# Nanobody designs against a polymer-forming cytoskeletal protein from Planctomycetia

Target sequence: MVLTCPRCYQRVRVEDVVVDQELYTPRIETCGRVVIRRRGRVVADTVRAAMGVEVLGKMEARSVAAPNVYIGPGAAWTGDCSAHRIVVETGANIFGGRFRIEPAEQAGGG

Starting nanobody, numbered sequentially: DVQLQESGGGLVQAGGSLRLSCAASGSISSLKSIGWWRQAPGKEREFVARIVNGTTKTLADSVKGRFTISIDSAENTLALQMNRLKPEDTAVYYCFAISSSFYWGQGTQVTVSS

Predicted starting complex, target first:
């Protein structure tokens, strides 16, 4: 389902995107979360998730943006990342990418 | 950094064949994956094919049976053999590689006339 996101006002998915297999797509944009389960793999140019990104499998992207990014044990990551909070667990495999931690938006003003 | 240079694009009649090549600045055997995407006029880039760790091949459903992807280790190039070409295969074909990052080539134009 694709709607205008009430947070960023773009036409994006409203639901979480859960990847249990391989997903080849130029772009993932959602008002929800992106969750790559252990057997999942994303190969994309850009990934944007308004509620966060959780990777237990493999993220292969040029650019990932989300407020929170979690890279779990055994996960594999390639890509530039912009987030307010990034957690990388022991045993995660970071093959590359620039990680930028952005300050949170102002409270109350949105 | 990995630099990628595509070649072999051109104009071909429907039903014809074309072979694209992609040269990489480093050893292709050291890449996690290498492959092809394409972008038709007015459309988003779409996945075509790739090779993971030099062995595992994945092709998009739209090109299975018509396209073959391979690595020429002696020439250090990636090849895409495109057979039974259709006008809908008209696109700019981009080489891509994954190693420490995600890299794109500049693209090569393939035009299939009816």
């Amino acid at each position: 389902m694709v709607l205008t996101c009430p947070r960023c006002y773009q036409r994006v998915r409203v639901e979480d995107v859960v990847v249990d297999q391989e997903l080849y797509t130029p772009r993932i944009e959602t008002c929800g979360r992106v969750v790559i389960r252990r057997r999942g793999r994303v190969v994309a140019d850009t990934v944007r998730a308004a509620m966060g990104v959780e990777v237990l499998g493999k993220m292969e992207a040029r650019s990932v943006a989300a407020p929170n990014v979690y890279i779990g044990p055994g996960a594999a990551w390639t890509g530039d990342c912009s987030a307010h909070r990034i957690v990388v667990e022991t045993g995660a495999n970071i093959f590359g990418g620039r990680f930028r931690i952005e300050p949170a938006e102002q409270a109350g003003g949105g | 950094d990995v630099q990628l240079q595509e070649s072999g694009g051109g104009l071909v009649q429907a039903g014809g064949s074309l072979r694209l090549s992609c040269a990489a600045s480093g050893s292709i055997s050291s890449l996690k994956s290498i492959g092809w995407w394409r972008q038709a006029p007015g459309k988003e880039r779409e996945f075509v094919a790739r090779i993971v760790n030099g062995t595992t091949k994945t092709l998009a459903d739209s090109v299975k049976g018509r396209f073959t992807i391979s690595i020429d280790s002696a020439e250090n190039t990636l090849a895409l053999q495109m057979n039974r070409l259709k006008p809908e295969d008209t696109a700019v074909y981009y080489c891509f590689a994954i190693s420490s990052s995600f890299y794109w080539g500049q693209g090569t134009q393939v035009t299939v006339s009816s």

All structures and outcomes below are unverified predictions from a structural model.

## Design 1

Swapping in p.Arg50Ser was predicted to leave the nanobody a far weaker binder. In CDR2, Arg50 had lain against target Tyr24, hydrogen-bonded to it and formed a salt bridge with target Glu60, despite the nearby positive charge of target Arg41. Serine, which gave no reliable pose, probably lacked the necessary reach and charge. The starting design remained the incumbent.

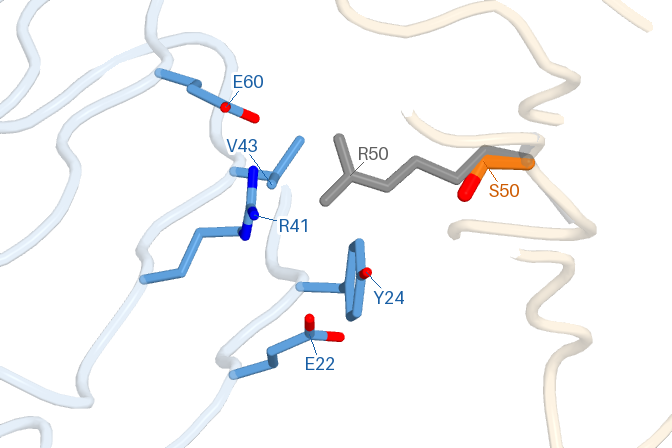
The p.Arg50Ser variant overlaid on the earlier pose, with the old side chain gray, the new one orange and target residues, including Tyr24, Arg41 and Glu60, blue. Here and below, any dashes link polar atoms that lie close in one sampled model; the text goes by what most predictions agree on, which may be fewer bonds.

## Design 2

When it came to p.Lys32Phe with p.Phe102Thr, predicted binding got much worse. Lys32 in CDR1 had rested against target Phe95, and Phe102 in CDR3 against target Ala61 and Arg62. The variant could not be placed with confidence. Losing either a charge or a broad ring might have been responsible, and both substitutions were discarded.

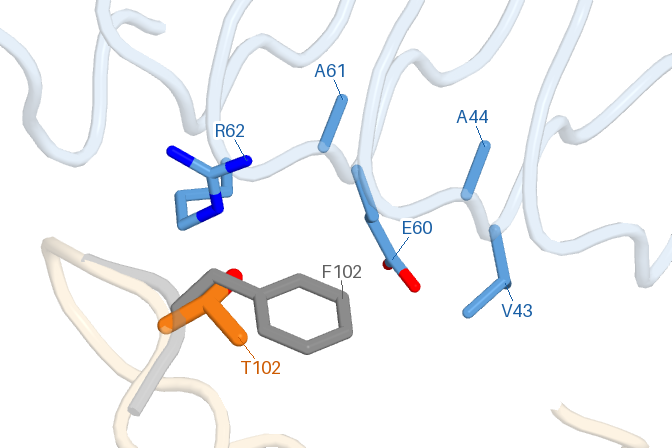
The p.Phe102Thr substitution overlaid on the earlier pose, with target Val43, Ala61 and Arg62.

## Design 3

For the p.Ser99Glu variant, predicted affinity fell sharply relative to the incumbent. Ser99 in CDR3 had only grazed target Thr78 and Phe95, so its contacts did not explain the failure to find a dependable pose. A larger, charged side chain may have disturbed the loop. Serine was kept.

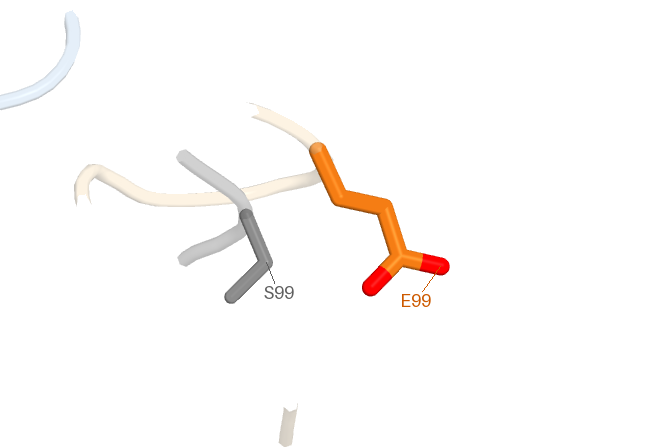
The p.Ser99Glu substitution, with no target residue close enough to draw.

## Design 4

Under p.Thr58Gln with p.Ser100Leu, the modelled interaction was strongly disfavoured. Thr58 in CDR2 had sat against target Tyr24, while Ser100 in CDR3 had brushed target Thr78 and the Phe95–Gly97 loop. No trustworthy pose emerged. Either larger side chain might have fitted poorly, and neither was retained.

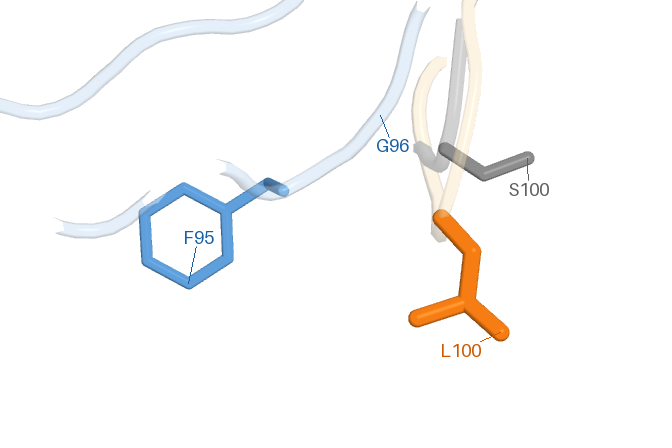
The p.Ser100Leu substitution beside target Phe95 and Gly96.

## Design 5

Versus the incumbent, p.Lys32Arg with p.Ser100Asn was predicted to bind better. Arg32 preserved lysine's contact with target Phe95 and added a salt bridge to target Glu60 and a hydrogen bond to target Thr78. Asn100 stayed as peripheral as serine, while binder Phe102 gained contact with target Val43.

Arginine's guanidinium group can bond in several directions, a plausible advantage here, although neither substitution was tested alone. This design became the incumbent.

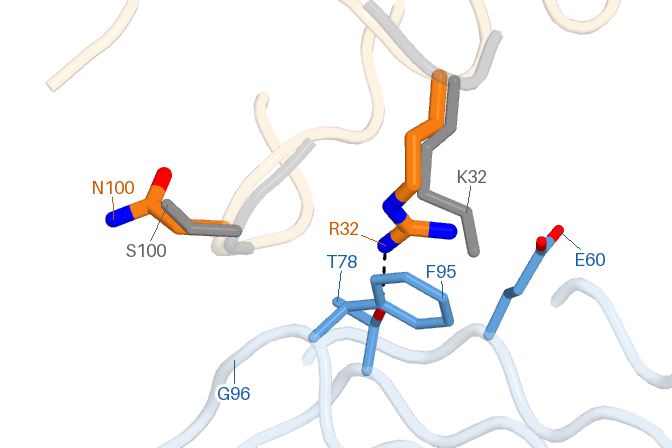
The p.Lys32Arg and p.Ser100Asn substitutions with target Glu60, Thr78, Phe95 and Gly96.

## Design 6

The verdict on p.Ser99Asn with p.Phe102Ile was much poorer predicted binding. Asn99, like serine, only skimmed the target. Phe102 had covered target Val43, Ala44, Glu60, Ala61 and Arg62, whereas isoleucine held just Ala61 and Arg62. A new contact between framework Arg45 and target Pro26 evidently did not compensate. The reduced coverage suggested a cause without clearing Asn99, and the pair was dropped.

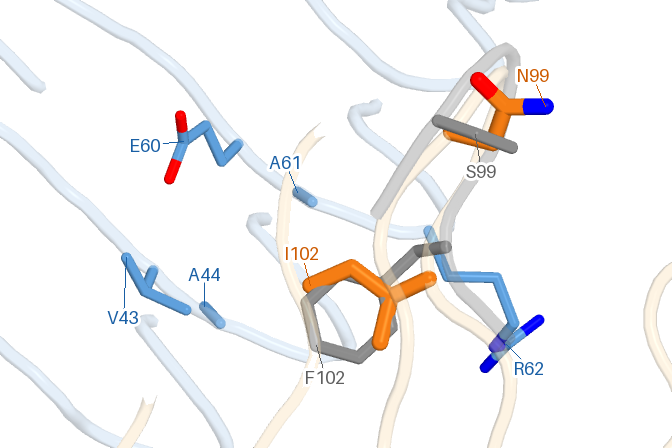
The p.Ser99Asn and p.Phe102Ile variant near target Val43, Ala44, Glu60, Ala61 and Arg62.

## Design 7

Introducing p.Arg50Thr and p.Ser101Tyr was expected to make a far weaker binder. Thr50 still met target Tyr24 but lost the salt bridge to Glu60. In CDR3, Ser101 had lightly touched target Thr78, whereas tyrosine leaned against Gly97.

Binder Trp37, Glu44 and Phe102 also lost contact with target Tyr24, Pro26 and Ala44, respectively. Either the missing charge or the added bulk could have loosened the interface, and the incumbent stood.

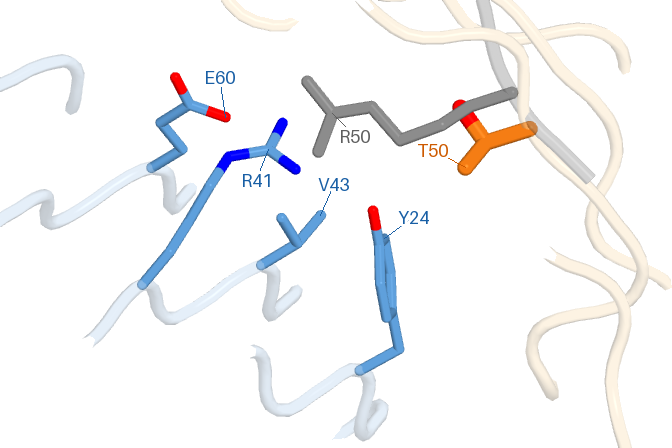
The p.Arg50Thr substitution with target Tyr24, Arg41, Val43 and Glu60.

## Design 8

With p.Ile98Gly, computed binding got much worse. Ile98 in CDR3 had nestled against the target's strand residues Glu60 and Thr78. Glycine gave no credible pose, probably because it removed that nonpolar surface and made the loop more flexible. Isoleucine stayed.

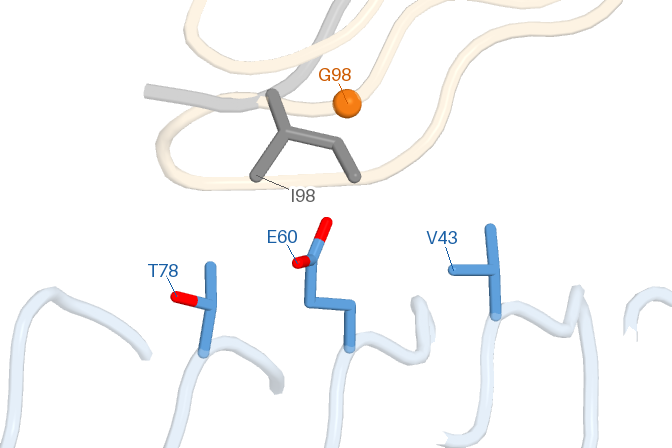
The p.Ile98Gly substitution with target Val43, Glu60 and Thr78.

## Design 9

For p.Arg50Trp, predicted affinity dropped steeply below the incumbent's. Tryptophan could in principle stack against target Tyr24, but could not replace arginine's salt bridge to Glu60. No reliable pose was found, suggesting that size alone was insufficient, and the substitution was rejected.

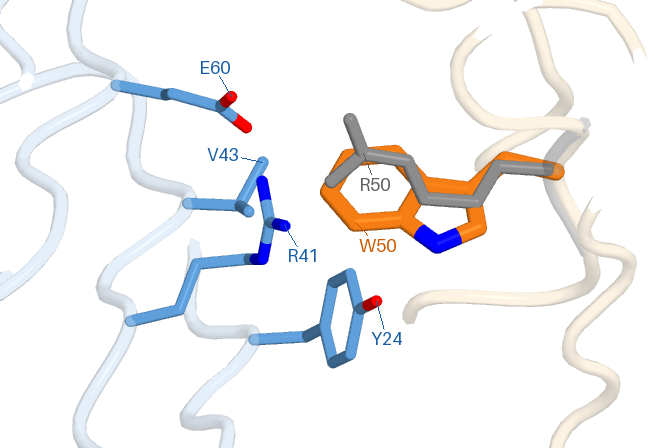
The p.Arg50Trp variant overlaid on the earlier pose, with target Tyr24, Arg41 and Glu60.

## Design 10

Under p.Phe102Tyr, interaction with the target was predicted to be heavily disfavoured. Adding only a hydroxyl to the ring left the model unable to settle on a pose. The site formed by target Val43, Ala44 and Glu60–Arg62 may have offered that group neither room nor a hydrogen-bonding partner. Phenylalanine was retained.

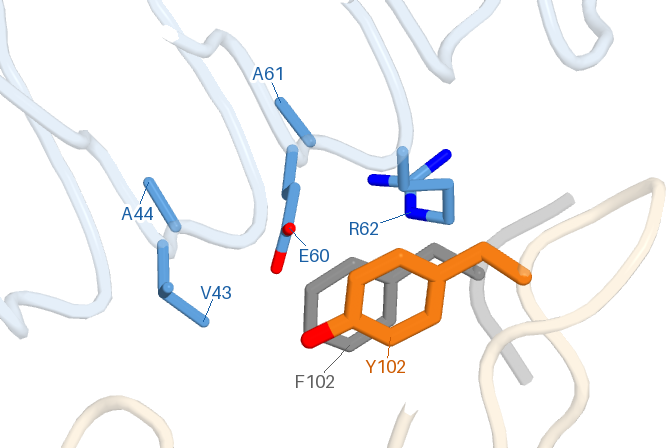
The p.Phe102Tyr substitution with target Val43, Ala44, Glu60, Ala61 and Arg62.

## Design 11

Compared with the incumbent, p.Arg50Leu bound far worse in the model, and its placement was uncertain. Leucine offered a nonpolar surface for target Tyr24 and removed the like charge near Arg41, but had nothing to pair with Glu60. That salt bridge apparently mattered more than any repulsion, and Arg50 stayed.

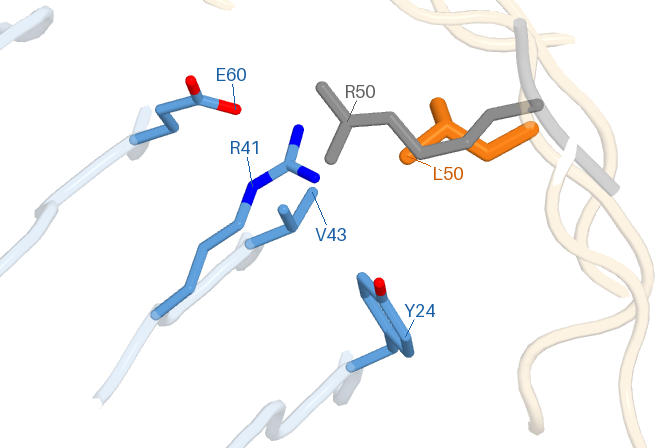
The p.Arg50Leu substitution with target Tyr24, Arg41, Val43 and Glu60.

## Design 12

The result for p.Arg50Tyr was much poorer predicted binding, without a convincing pose. Tyrosine combined a ring with a hydrogen-bond donor, yet was uncharged like every other replacement here. The site between target Tyr24 and Glu60 seemed to need both length and positive charge. The incumbent was unchanged.

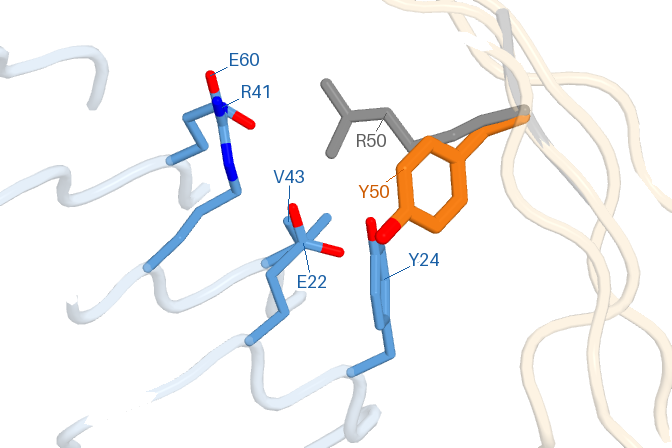
The p.Arg50Tyr variant overlaid on the earlier pose, with target Tyr24, Arg41 and Glu60.

## Design 13

Swapping in p.Val52Arg was predicted to give a stronger binder. Val52 in CDR2 had made no consistent target contact, whereas arginine reached target Arg41 and lay against it. Framework Trp37 also gained contact with target Val43.

Arginines can stack their flat guanidinium groups despite sharing a charge, so the added contact may have outweighed the repulsion. Arg52 was carried into the new incumbent.

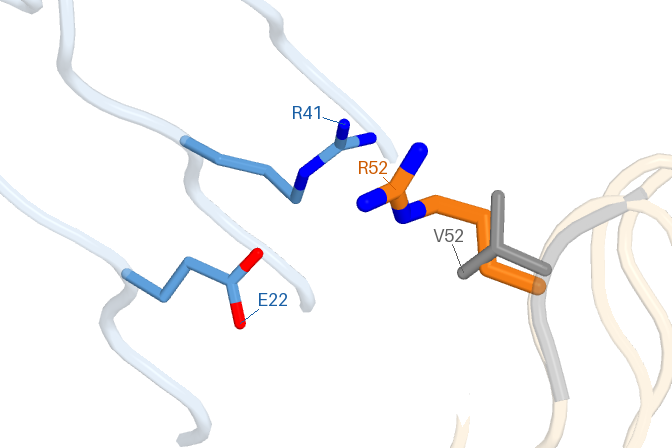
The p.Val52Arg substitution with target Glu22 and Arg41.

## Design 14

When p.Arg32Tyr and p.Arg52Thr were combined, predicted binding got much worse. In the incumbent, Arg32 had hydrogen-bonded to target Thr78 and rested against Phe95. Tyr32 instead hydrogen-bonded to target Arg41 and Glu60 and lay against the latter, while Thr52 lost the contact with Arg41.

The new hydrogen bonds apparently did not repay these losses, though the blame could not be divided. Both arginines were kept.

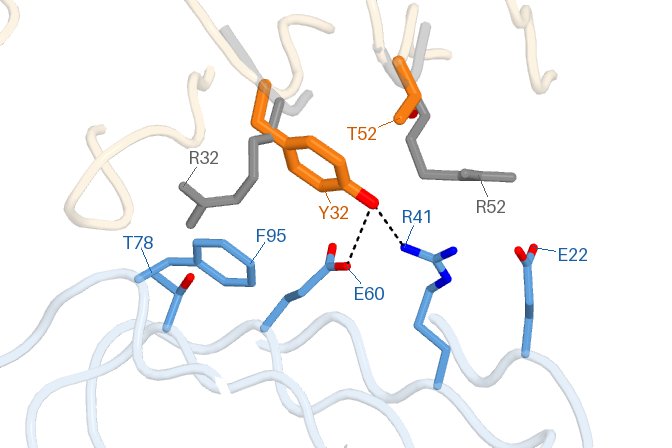
The p.Arg32Tyr and p.Arg52Thr substitutions with target Arg41, Glu60, Thr78 and Phe95.

## Design 15

For p.Phe102Ile alone, predicted affinity fell far below the incumbent's. Phenylalanine had contacted target Val43, Ala44, Ala61 and Arg62, but isoleucine retained only Ala61. Binder Trp37, Glu44 and Ile98 also lost contact with target Val43, Pro26 and Thr78, respectively.

This substitution was therefore damaging even without Design 6's accompanying change. Hydrophobicity alone seemed insufficient without the flat ring, and Phe102 remained.

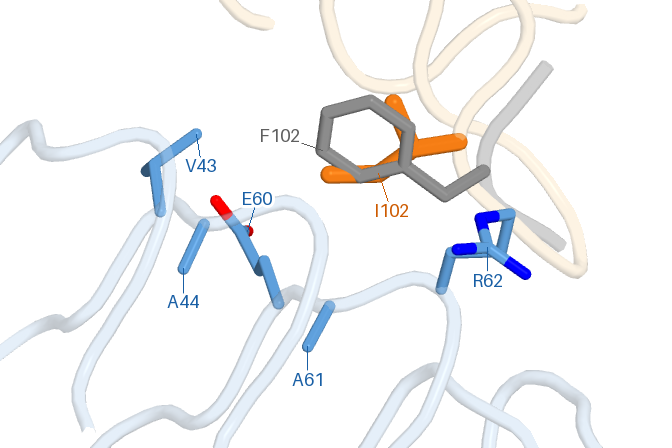
The p.Phe102Ile substitution with target Val43, Ala44, Glu60, Ala61 and Arg62.

## Design 16

Under p.Ser101Gly, the modelled interaction was favoured. Glycine, like serine, only grazed target Thr78, but neighbouring Phe102 regained contact with target Glu60. Direct contacts at position 101 did not explain the gain; glycine's backbone freedom may have let CDR3 settle more closely. The substitution was kept.

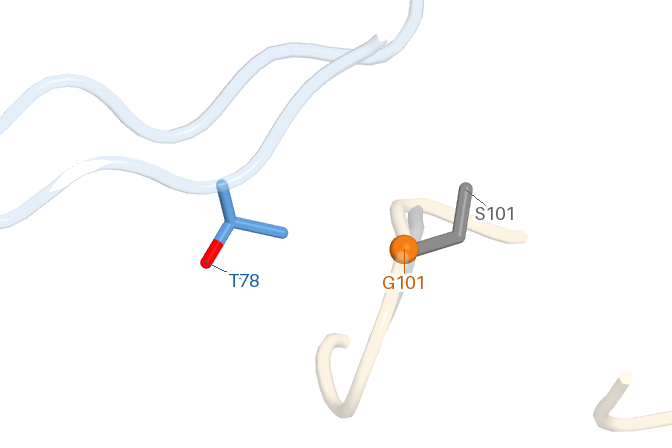
The p.Ser101Gly substitution beside target Thr78.

## The resulting nanobody

Design 16 was the best overall, carrying p.Lys32Arg, p.Val52Arg, p.Ser100Asn and p.Ser101Gly. It was predicted to bind far better than the starting nanobody, with a confidently modelled interface.

Final sequence: DVQLQESGGGLVQAGGSLRLSCAASGSISSLRSIGWWRQAPGKEREFVARIRNGTTKTLADSVKGRFTISIDSAENTLALQMNRLKPEDTAVYYCFAISNGFYWGQGTQVTVSS

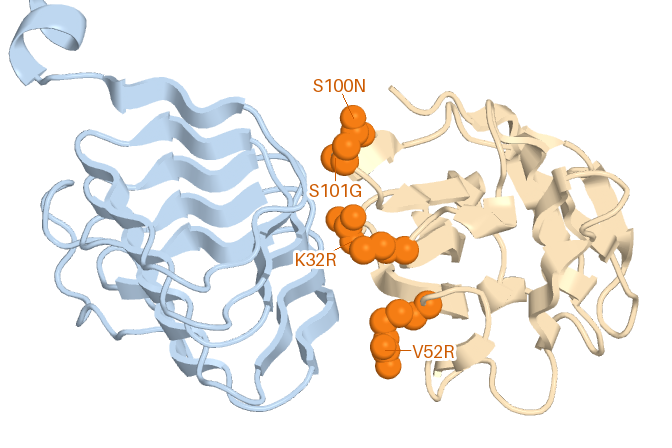
The final complex, with the target pale blue, the binder pale orange and the side chains that differ from the start as orange spheres.

## What the target wants from a binder

The predictions favoured arginine at binder position 50, bridging target Tyr24 and Glu60, and phenylalanine at 102, covering target Val43, Ala44 and Glu60–Arg62. They also favoured isoleucine at 98 against target Glu60 and Thr78, and a long arginine at 52 beside target Arg41. Arg32, meeting target Thr78 and Phe95, and Asn100, whose backbone ultimately hydrogen-bonded to that of target Gly97, were supported only as a pair. Small residues suited positions 99 and 101.

Binder Trp37, Phe47 and Thr58 gathered around target Tyr24, while binder Glu44 formed a salt bridge with target Arg27 and binder Trp104 hydrogen-bonded to target Asp45. None was varied alone, so their individual importance remained untested.

The predictions argued against uncharged residues at 50, glycine at 98, glutamate at 99, and isoleucine or even tyrosine at 102. Aromatic residues at 32 and 101 also fared badly, but only in combination with other substitutions.